# Designing a nanobody against an HrpB1 family protein

The target was a bacterial HrpB1 family type III secretion system apparatus protein.

Target sequence: MNLTTCSNRLVSALVELLTWAARKGHLDEADRLLAALHVMRPNFVELNAYDAWLLIRRNRMADAAQLLRQLEGRELQPPFGPYVTALLAVCMSSLGDTSWRIYANQVLTRDEDAESVGLMNLLMGKREKSDANETSDASAKADAAELLRQAMSFSYMRA

Starting nanobody (numbered sequentially, like the target): QVQLQESGGGTVQPGGSLKLSCSAAPESDFVLNFMGWFRQAPGQEREFVAGIFGFFGLTYYADSVKGRFTISRDNAMNAVYLQMNSVKAEDTAVYYCAARRFSITRRPRPQEYYWGQGTQVTVSS

Predicted structure:
């Protein structure tokens, strides 16, 4: 059976399930779904953003950043451009690389995707509290993985 | 061709509660990356109320409804709900369900909101 001929309805459902699994921390299940999706849709380059997301969830920030930089060079359908930049900012912040502010400001200034903007506002707020508190950089690394998991319910006004 | 079906609108007294529902018909080529609610009062521009985003799972609320309204999603039914509590006269509006999608077939489409037909919410004594 040729898996590339699986219906678009099935592929769409598997992407939704992958997203849910990643949010809930079912990372082994998410890895398996993602591996199958890569086989089913080898030209769906945006799936690599999910690979980076799972690496972040496993606290593999340097590996995630390497993958995300390769994706930056690709033509991505909206809204994956801002997603990739936002995930890069998370990785750089966790690694203690001050360039995260450049990526975060790029997402905020372009304002192309509300979810990516919201994540950058959370990251900016988390870093501000960490700088003002006695919290260490080790705490910031742990919080990067938690930040993506915590991106479930957070309220703010959109301009 | 996203089709959104709203329900749950009606008349409610100030301080009361109301629950709006919206469901999206299944579509084979797309994945939802946003579902939410906007509202429009007479003579006003359409304004954002609340939304759930599909990638990171963030929820957002307009300041005017924060703490009073709660948005939730039922992934099994591809539906979104707006629980409206402690309603005020200024909440009177037509409430529109909105969605955005991305393609799984690499056929790029412009990012745009897909809208329901709207459901009237009236807050009156």
């Amino acid at each position: 059976m040729n898996l590339t001929t699986c219906s678009n309805r099935l592929v769409s459902a598997l992407v939704e399930l992958l997203t849910w699994a990643a949010r809930k921390g079912h990372l082994d299940e998410a890895d398996r779904l993602l591996a199958a999706l890569h086989v089913m849709r080898p030209n769906f380059v945006e799936l690599n953003a999910y690979d980076a997301w799972l690496l972040i969830r496993r606290n593999r920030m340097a590996d995630a950043a390497q993958l995300l930089r390769q994706l930056e060079g690709r033509e991505l359908q909206p809204p994956f451009g801002p997603y990739v930049t936002a995930l890069l900012a998370v990785c750089m912040s966790s690694l203690g690389d001050t360039s995260w502010r450049i990526y975060a400001n790029q997402v905020l200034t372009r304002d192309e995707d509300a979810e990516s903007v919201g994540l950058m506002n959370l990251l900016m707020g988390k870093r501000e509290k960490s700088d003002a508190n006695e919290t260490s950089d080790a705490s910031a690394k742990a919080d990067a993985a938690e930040l993506l998991r915590q991106a479930m319910s957070f309220s703010y006004m959109r301009a | 061709q996203v089709q959104l079906q709203e329900s749950g609108g009606g008349t409610v007294q100030p301080g009361g509660s109301l629950k709006l529902s919206c469901s999206a018909a299944p579509e084979s080529d797309f994945v939802l990356n946003f579902m939410g609610w906007f509202r429009q009062a007479p003579g006003q521009e359409r304004e954002f109320v609340a939304g759930i985003f599909g990638f990171f799972g963030l929820t957002y609320y307009a300041d005017s409804v924060k703490g009073r309204f709660t948005i939730s999603r039922d992934n099994a039914m591809n539906a979104v709900y707006l629980q409206m509590n402690s309603v005020k006269a200024e909440d009177t509006a037509v409430y529109y369900c909105a969605a955005r999608r991305f393609s799984i077939t690499r056929r790029p489409r412009p990012q745009e909101y897909y809208w329901g037909q709207g459901t009237q919410v009236t807050v009156s004594s």

All structures and binding effects here are computed estimates, not measurements.

## The CDR3 flank and the CDR2 aromatics

The first step was P110K, at a CDR3 proline with no consistent target contact. The prediction was that adding it should make binding tighter, so it became the baseline. The lysine only grazed target P78, but binder R106 gained a backbone hydrogen bond to target Q77 and binder P108 settled against that residue. Removing the proline may have let the loop seat better.

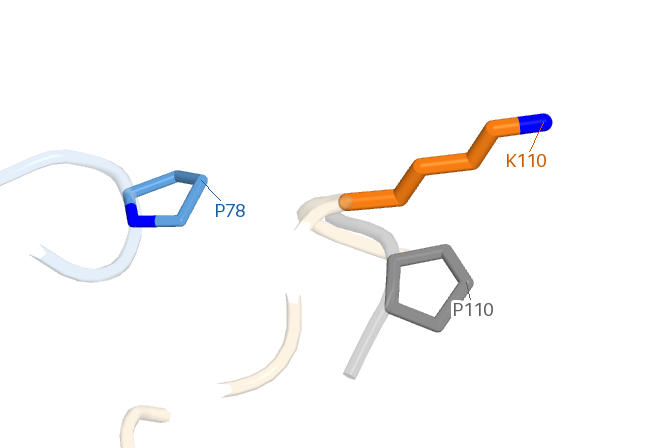
P110K beside target P78, with the old side chain gray, the new one orange and target residues blue. Here and below, any dashes link polar atoms that lie close in one sampled model; only those that persist from model to model count as bonds in the text.

Next came F53M in CDR2, where the phenylalanine rested on target A114 and E115. Our calculations indicated that it was neutral toward complex formation, and the baseline stayed. Methionine kept only E115, while binder Y60 gained a hydrogen bond to that residue's backbone. The ring was apparently replaceable.

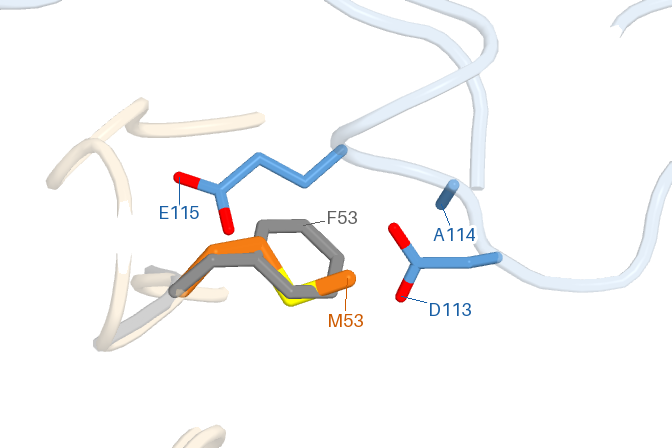
F53M with target D113, A114 and E115.

F56H changed a CDR2 ring that lay against target W53, L87, E115 and L119 and hydrogen-bonded to E115 through its backbone. Predicted affinity fell far below the baseline. The variant could not be placed reliably on the target, so its contacts were unknown. A polar imidazole probably suited this largely hydrophobic pocket poorly.

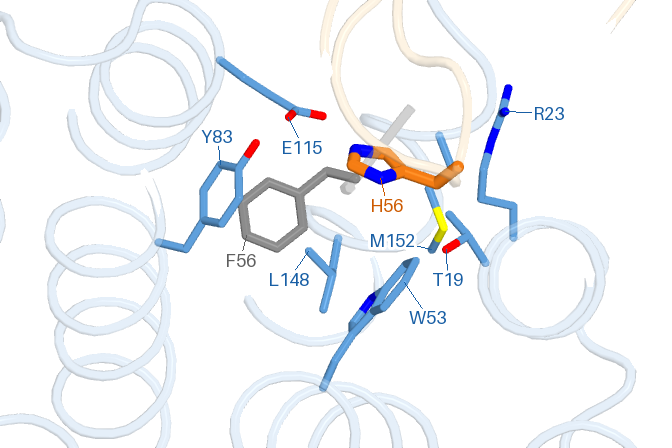
F56H overlaid on the earlier pose, with target residues including W53, Y83 and E115.

## Loop positions facing target Q77 and E115

R107P replaced a CDR3 arginine that brushed target N43, V45, E46 and E75 through Q77. With it, the modelled association seemed to deteriorate sharply. Proline made no lasting contact, binder R106 lost its hydrogen bond to target Q77, and binder R73 came close to the like-charged target R23. Proline may have distorted the loop, or a positive charge near two glutamates may have been missed.

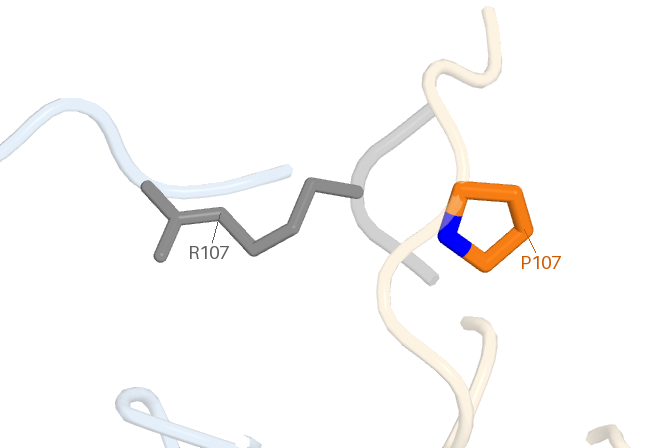
R107P, with the old binder overlaid on the new pose and no target residue near enough to draw.

G57Y put a ring on a CDR2 glycine whose backbone hydrogen-bonded to target E115. In predicted binding, it left the binder on par with the baseline and was not kept. Tyrosine preserved the bond and leaned on target T19 and R23, so there was room, but the extra contact apparently added little.

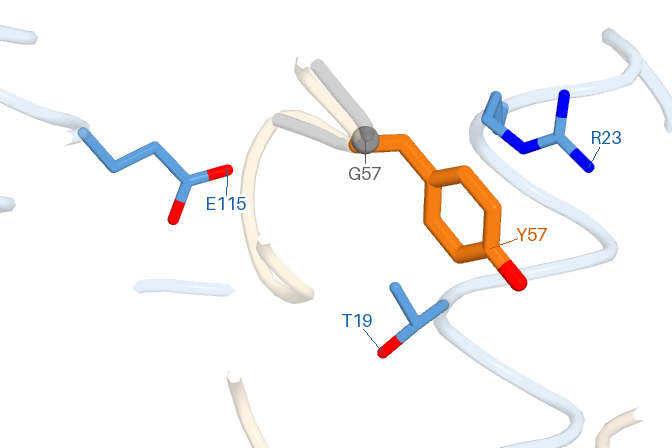
G57Y with target T19, R23 and E115, the old binder overlaid on the new pose.

The next step paired F53I with S103R. Binder F53 sat on target A114 and E115, and the backbone of S103, in CDR3, bonded to target Q77. Adding the pair was expected to make binding much weaker. Both new residues kept those contacts, but binder D29, R106 and Q111 lost theirs with target N8, Q77 and P79, respectively. CDR3 may have shifted, though neither mutation could be blamed individually.

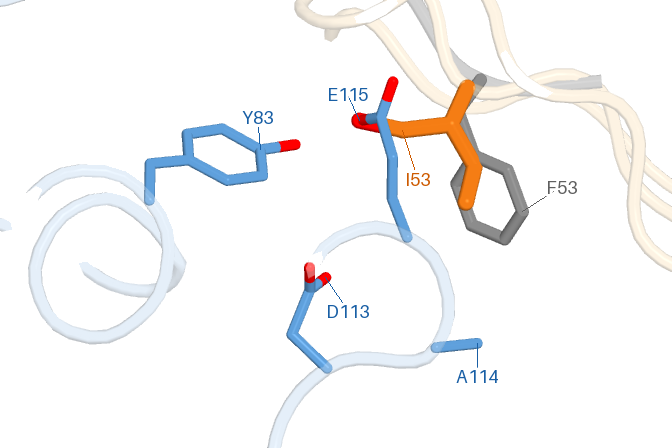
F53I with target Y83, D113, A114 and E115.

G54S and P108L were also tried together. Binder G54 skimmed target T19 and E115, while P108 lay against target Q77. Our calculations indicated that the pair favored complex formation, and both entered the baseline. Serine added a light touch on target R23, and leucine only brushed Q77 and P78. These faint contacts did not explain the gain or show which mutation supplied it.

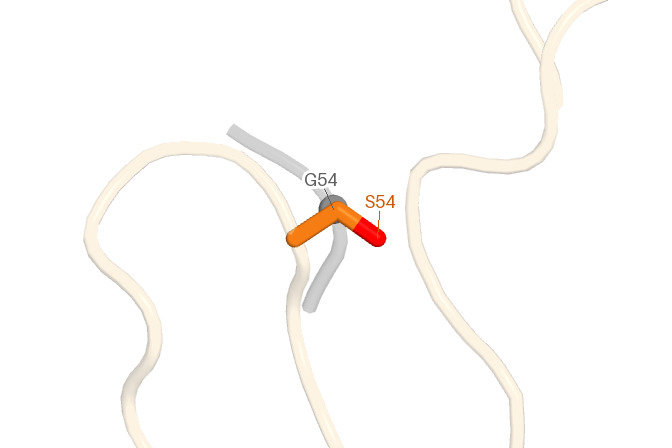
G54S, with no target residue near enough to draw.

Then came T59P in CDR2 with R109Y in CDR3. The threonine had no regular contact, and the arginine grazed target E75 and P78. Predicted affinity dropped steeply, and both were discarded. Proline met target F154, while tyrosine retained only the touch on P78. A constrained CDR2 backbone or the loss of positive charge near E75 could have been responsible.

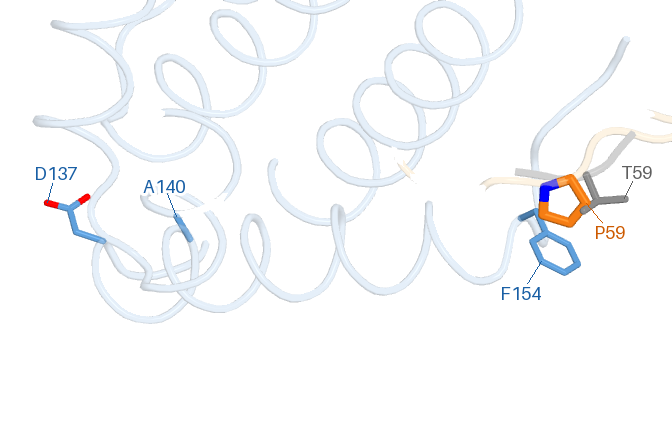
T59P with target D137, A140 and F154.

## The phenylalanines of CDR2 and CDR3

F56L revisited the pocket, where the binder's ring now contacted target Y83, A86, L87, E115 and L119. The modelled association seemed to hold, and the baseline kept phenylalanine. Leucine nestled against target W53, E115, L119 and M152 and preserved the backbone bond to E115. Set beside histidine, this suggested that hydrophobicity mattered more than aromaticity.

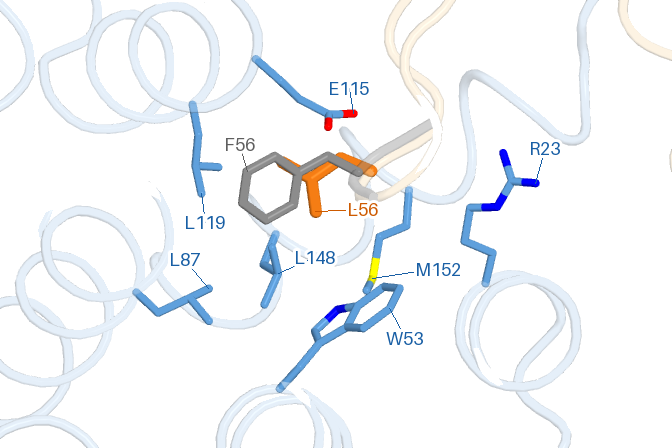
F56L among target residues including W53, L87, L119 and M152.

F53R and F55M replaced two CDR2 rings at once. Binder F53 covered target A114 and E115, while F55 pressed against Y50, W53, Y83 and L87 and made a backbone bond to E115. The pair was predicted to make the binder far inferior to the baseline. Arginine touched only E115. Methionine stayed among the target's aromatics, but both it and binder L58 lacked their former bonds to E115. Poorer packing was plausible, though the two effects were not separated.

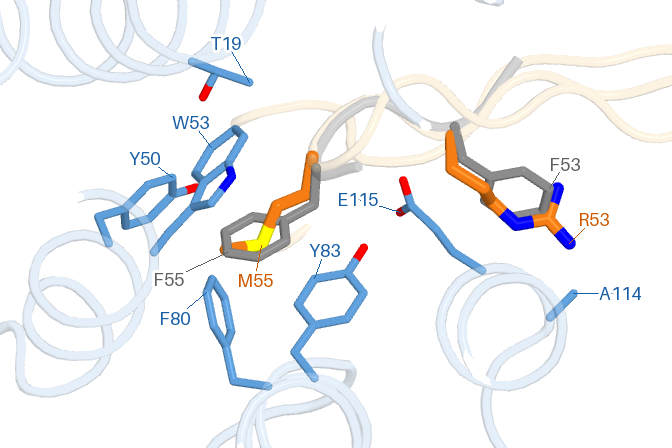
F53R and F55M with target residues including Y50, W53, Y83 and E115.

F102H altered the CDR3 ring lying against target F44, Q77 and F80. The prediction was that it should make binding weaker, so it was dropped. Histidine kept Q77 and F80 but lost F44, and new contacts from binder R100 to target P79 and Y83 did not compensate. This aromatic patch probably preferred a nonpolar partner.

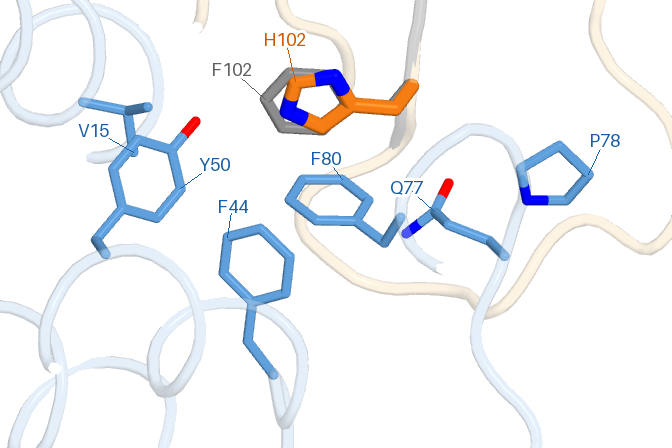
F102H with target residues including F44, Q77 and F80.

## CDR1 and the rim of the interface

K110R exchanged the binder lysine that grazed target P78. Our calculations indicated no real effect on complex formation, and lysine stayed. Arginine made the same glancing contact, and binder L58 picked up target L119. Either long, basic side chain seemed acceptable here.

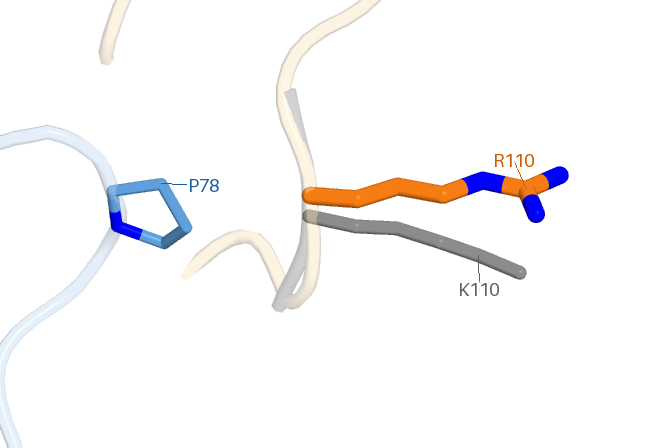
K110R beside target P78.

N33H in CDR1 arrived with R101V in CDR3. The asparagine hydrogen-bonded to target Y83, and the arginine had no persistent contact. Predicted affinity improved, and this pair joined the baseline. Histidine rested on target P79, valine brushed P78, and binder F56 reached L148. Binder S28 lost a backbone bond to target R9, and F55 lost L87. A better fit over the target's two prolines may have helped, but neither mutation was tested alone.

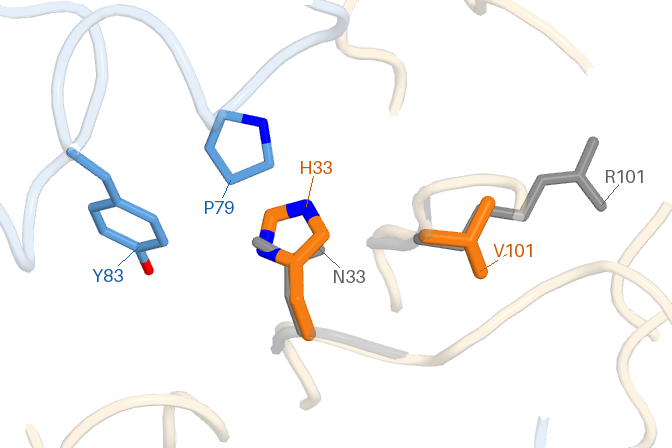
N33H and R101V with target P79 and Y83.

V31I was combined with G57E. Binder V31 sat on target S12 and V15, and G57 still made its backbone bond to target E115. The computed association seemed to hold, leaving the baseline unchanged. Isoleucine kept both contacts, and glutamate formed a salt bridge with target R23. However, the E115 bonds from binder positions 57 and 58 disappeared, as did binder F102's contact with V15, so gains and losses may have cancelled.

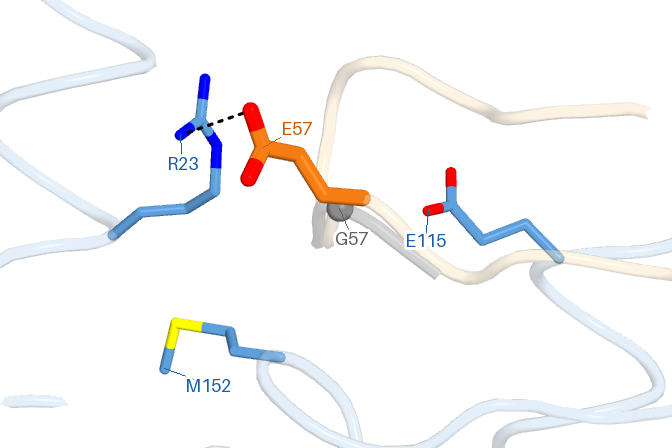
G57E with target R23, E115 and M152.

S28D changed a CDR1 serine that touched target N8 and R9 and bonded through its backbone to S12. In predicted binding, it was level with the baseline and was not adopted. Aspartate kept all of this and added a salt bridge to R9. The cost of stripping water from the charges may have offset their attraction.

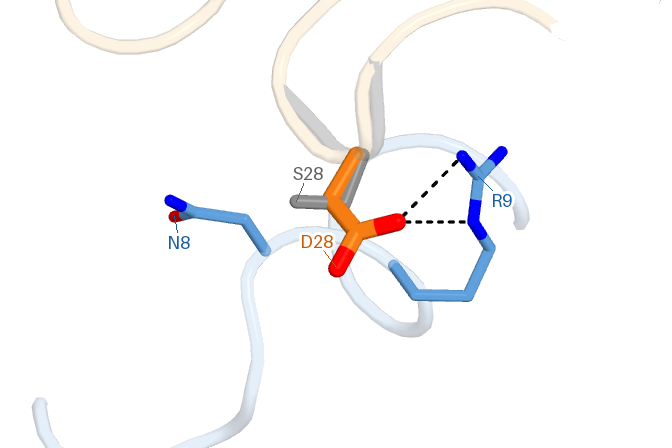
S28D with target N8 and R9.

D29K reversed the charge of a CDR1 residue resting on target N8. Adding it was expected to make binding no different, so aspartate remained. Lysine only skimmed target N8 and S12, suggesting that charge mattered little here. Binder R107 gained contacts with target L76 and Q77, while R106 and Q111 lost hydrogen bonds to Q77 and E112, so those bonds did not appear essential.

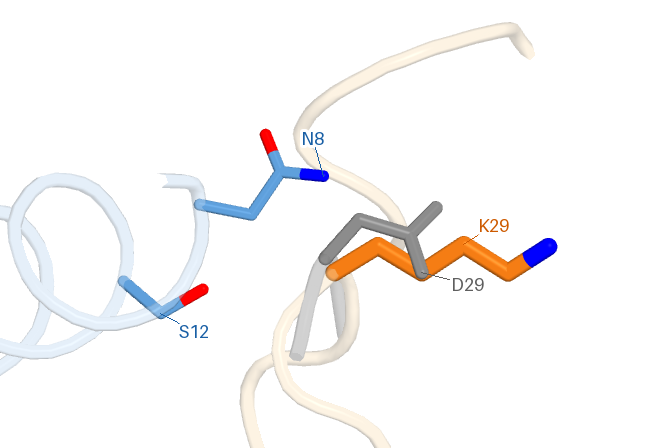
D29K with target N8 and S12.

## What the target wants

The best design carried N33H, G54S, R101V, P108L and P110K. It had a confidently modelled interface and was predicted to bind far better than the starting nanobody.

Final sequence: QVQLQESGGGTVQPGGSLKLSCSAAPESDFVLHFMGWFRQAPGQEREFVAGIFSFFGLTYYADSVKGRFTISRDNAMNAVYLQMNSVKAEDTAVYYCAARVFSITRRLRKQEYYWGQGTQVTVSS

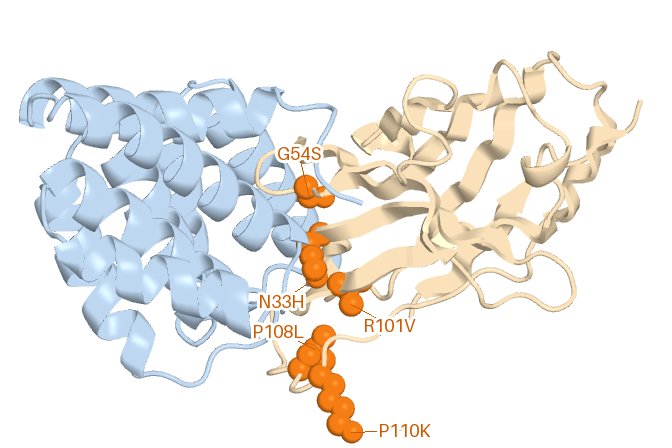
The final complex, target pale blue and binder pale orange, with side chains that differ from the start as orange spheres.

The predictions favored a hydrophobic core with improvements made around its edges. Binder F55 lay against target Y50, F80 and Y83, and position 56 suited phenylalanine or leucine in the pocket of W53, L87 and L119. In CDR3, position 102 preferred phenylalanine to histidine against target F44 and F80, with I104 beside N8, V11 and F44. Backbone hydrogen bonds tied binder residues 56 to 58 to target E115, and S103 and R106 to Q77.

At the rim, the models favored lysine or arginine at binder position 110, S54 together with L108, and H33 together with V101. They also supported keeping binder R107 and R109 near target E75. Positions 28, 29, 31 and 57 tolerated the changes tried, and new salt bridges to target R9 or R23 brought no net predicted gain.

The predictions argued against histidine at binder position 56 or 102 and proline at 107. They also disfavored F53I with S103R, T59P with R109Y, and F53R with F55M, although only as pairs.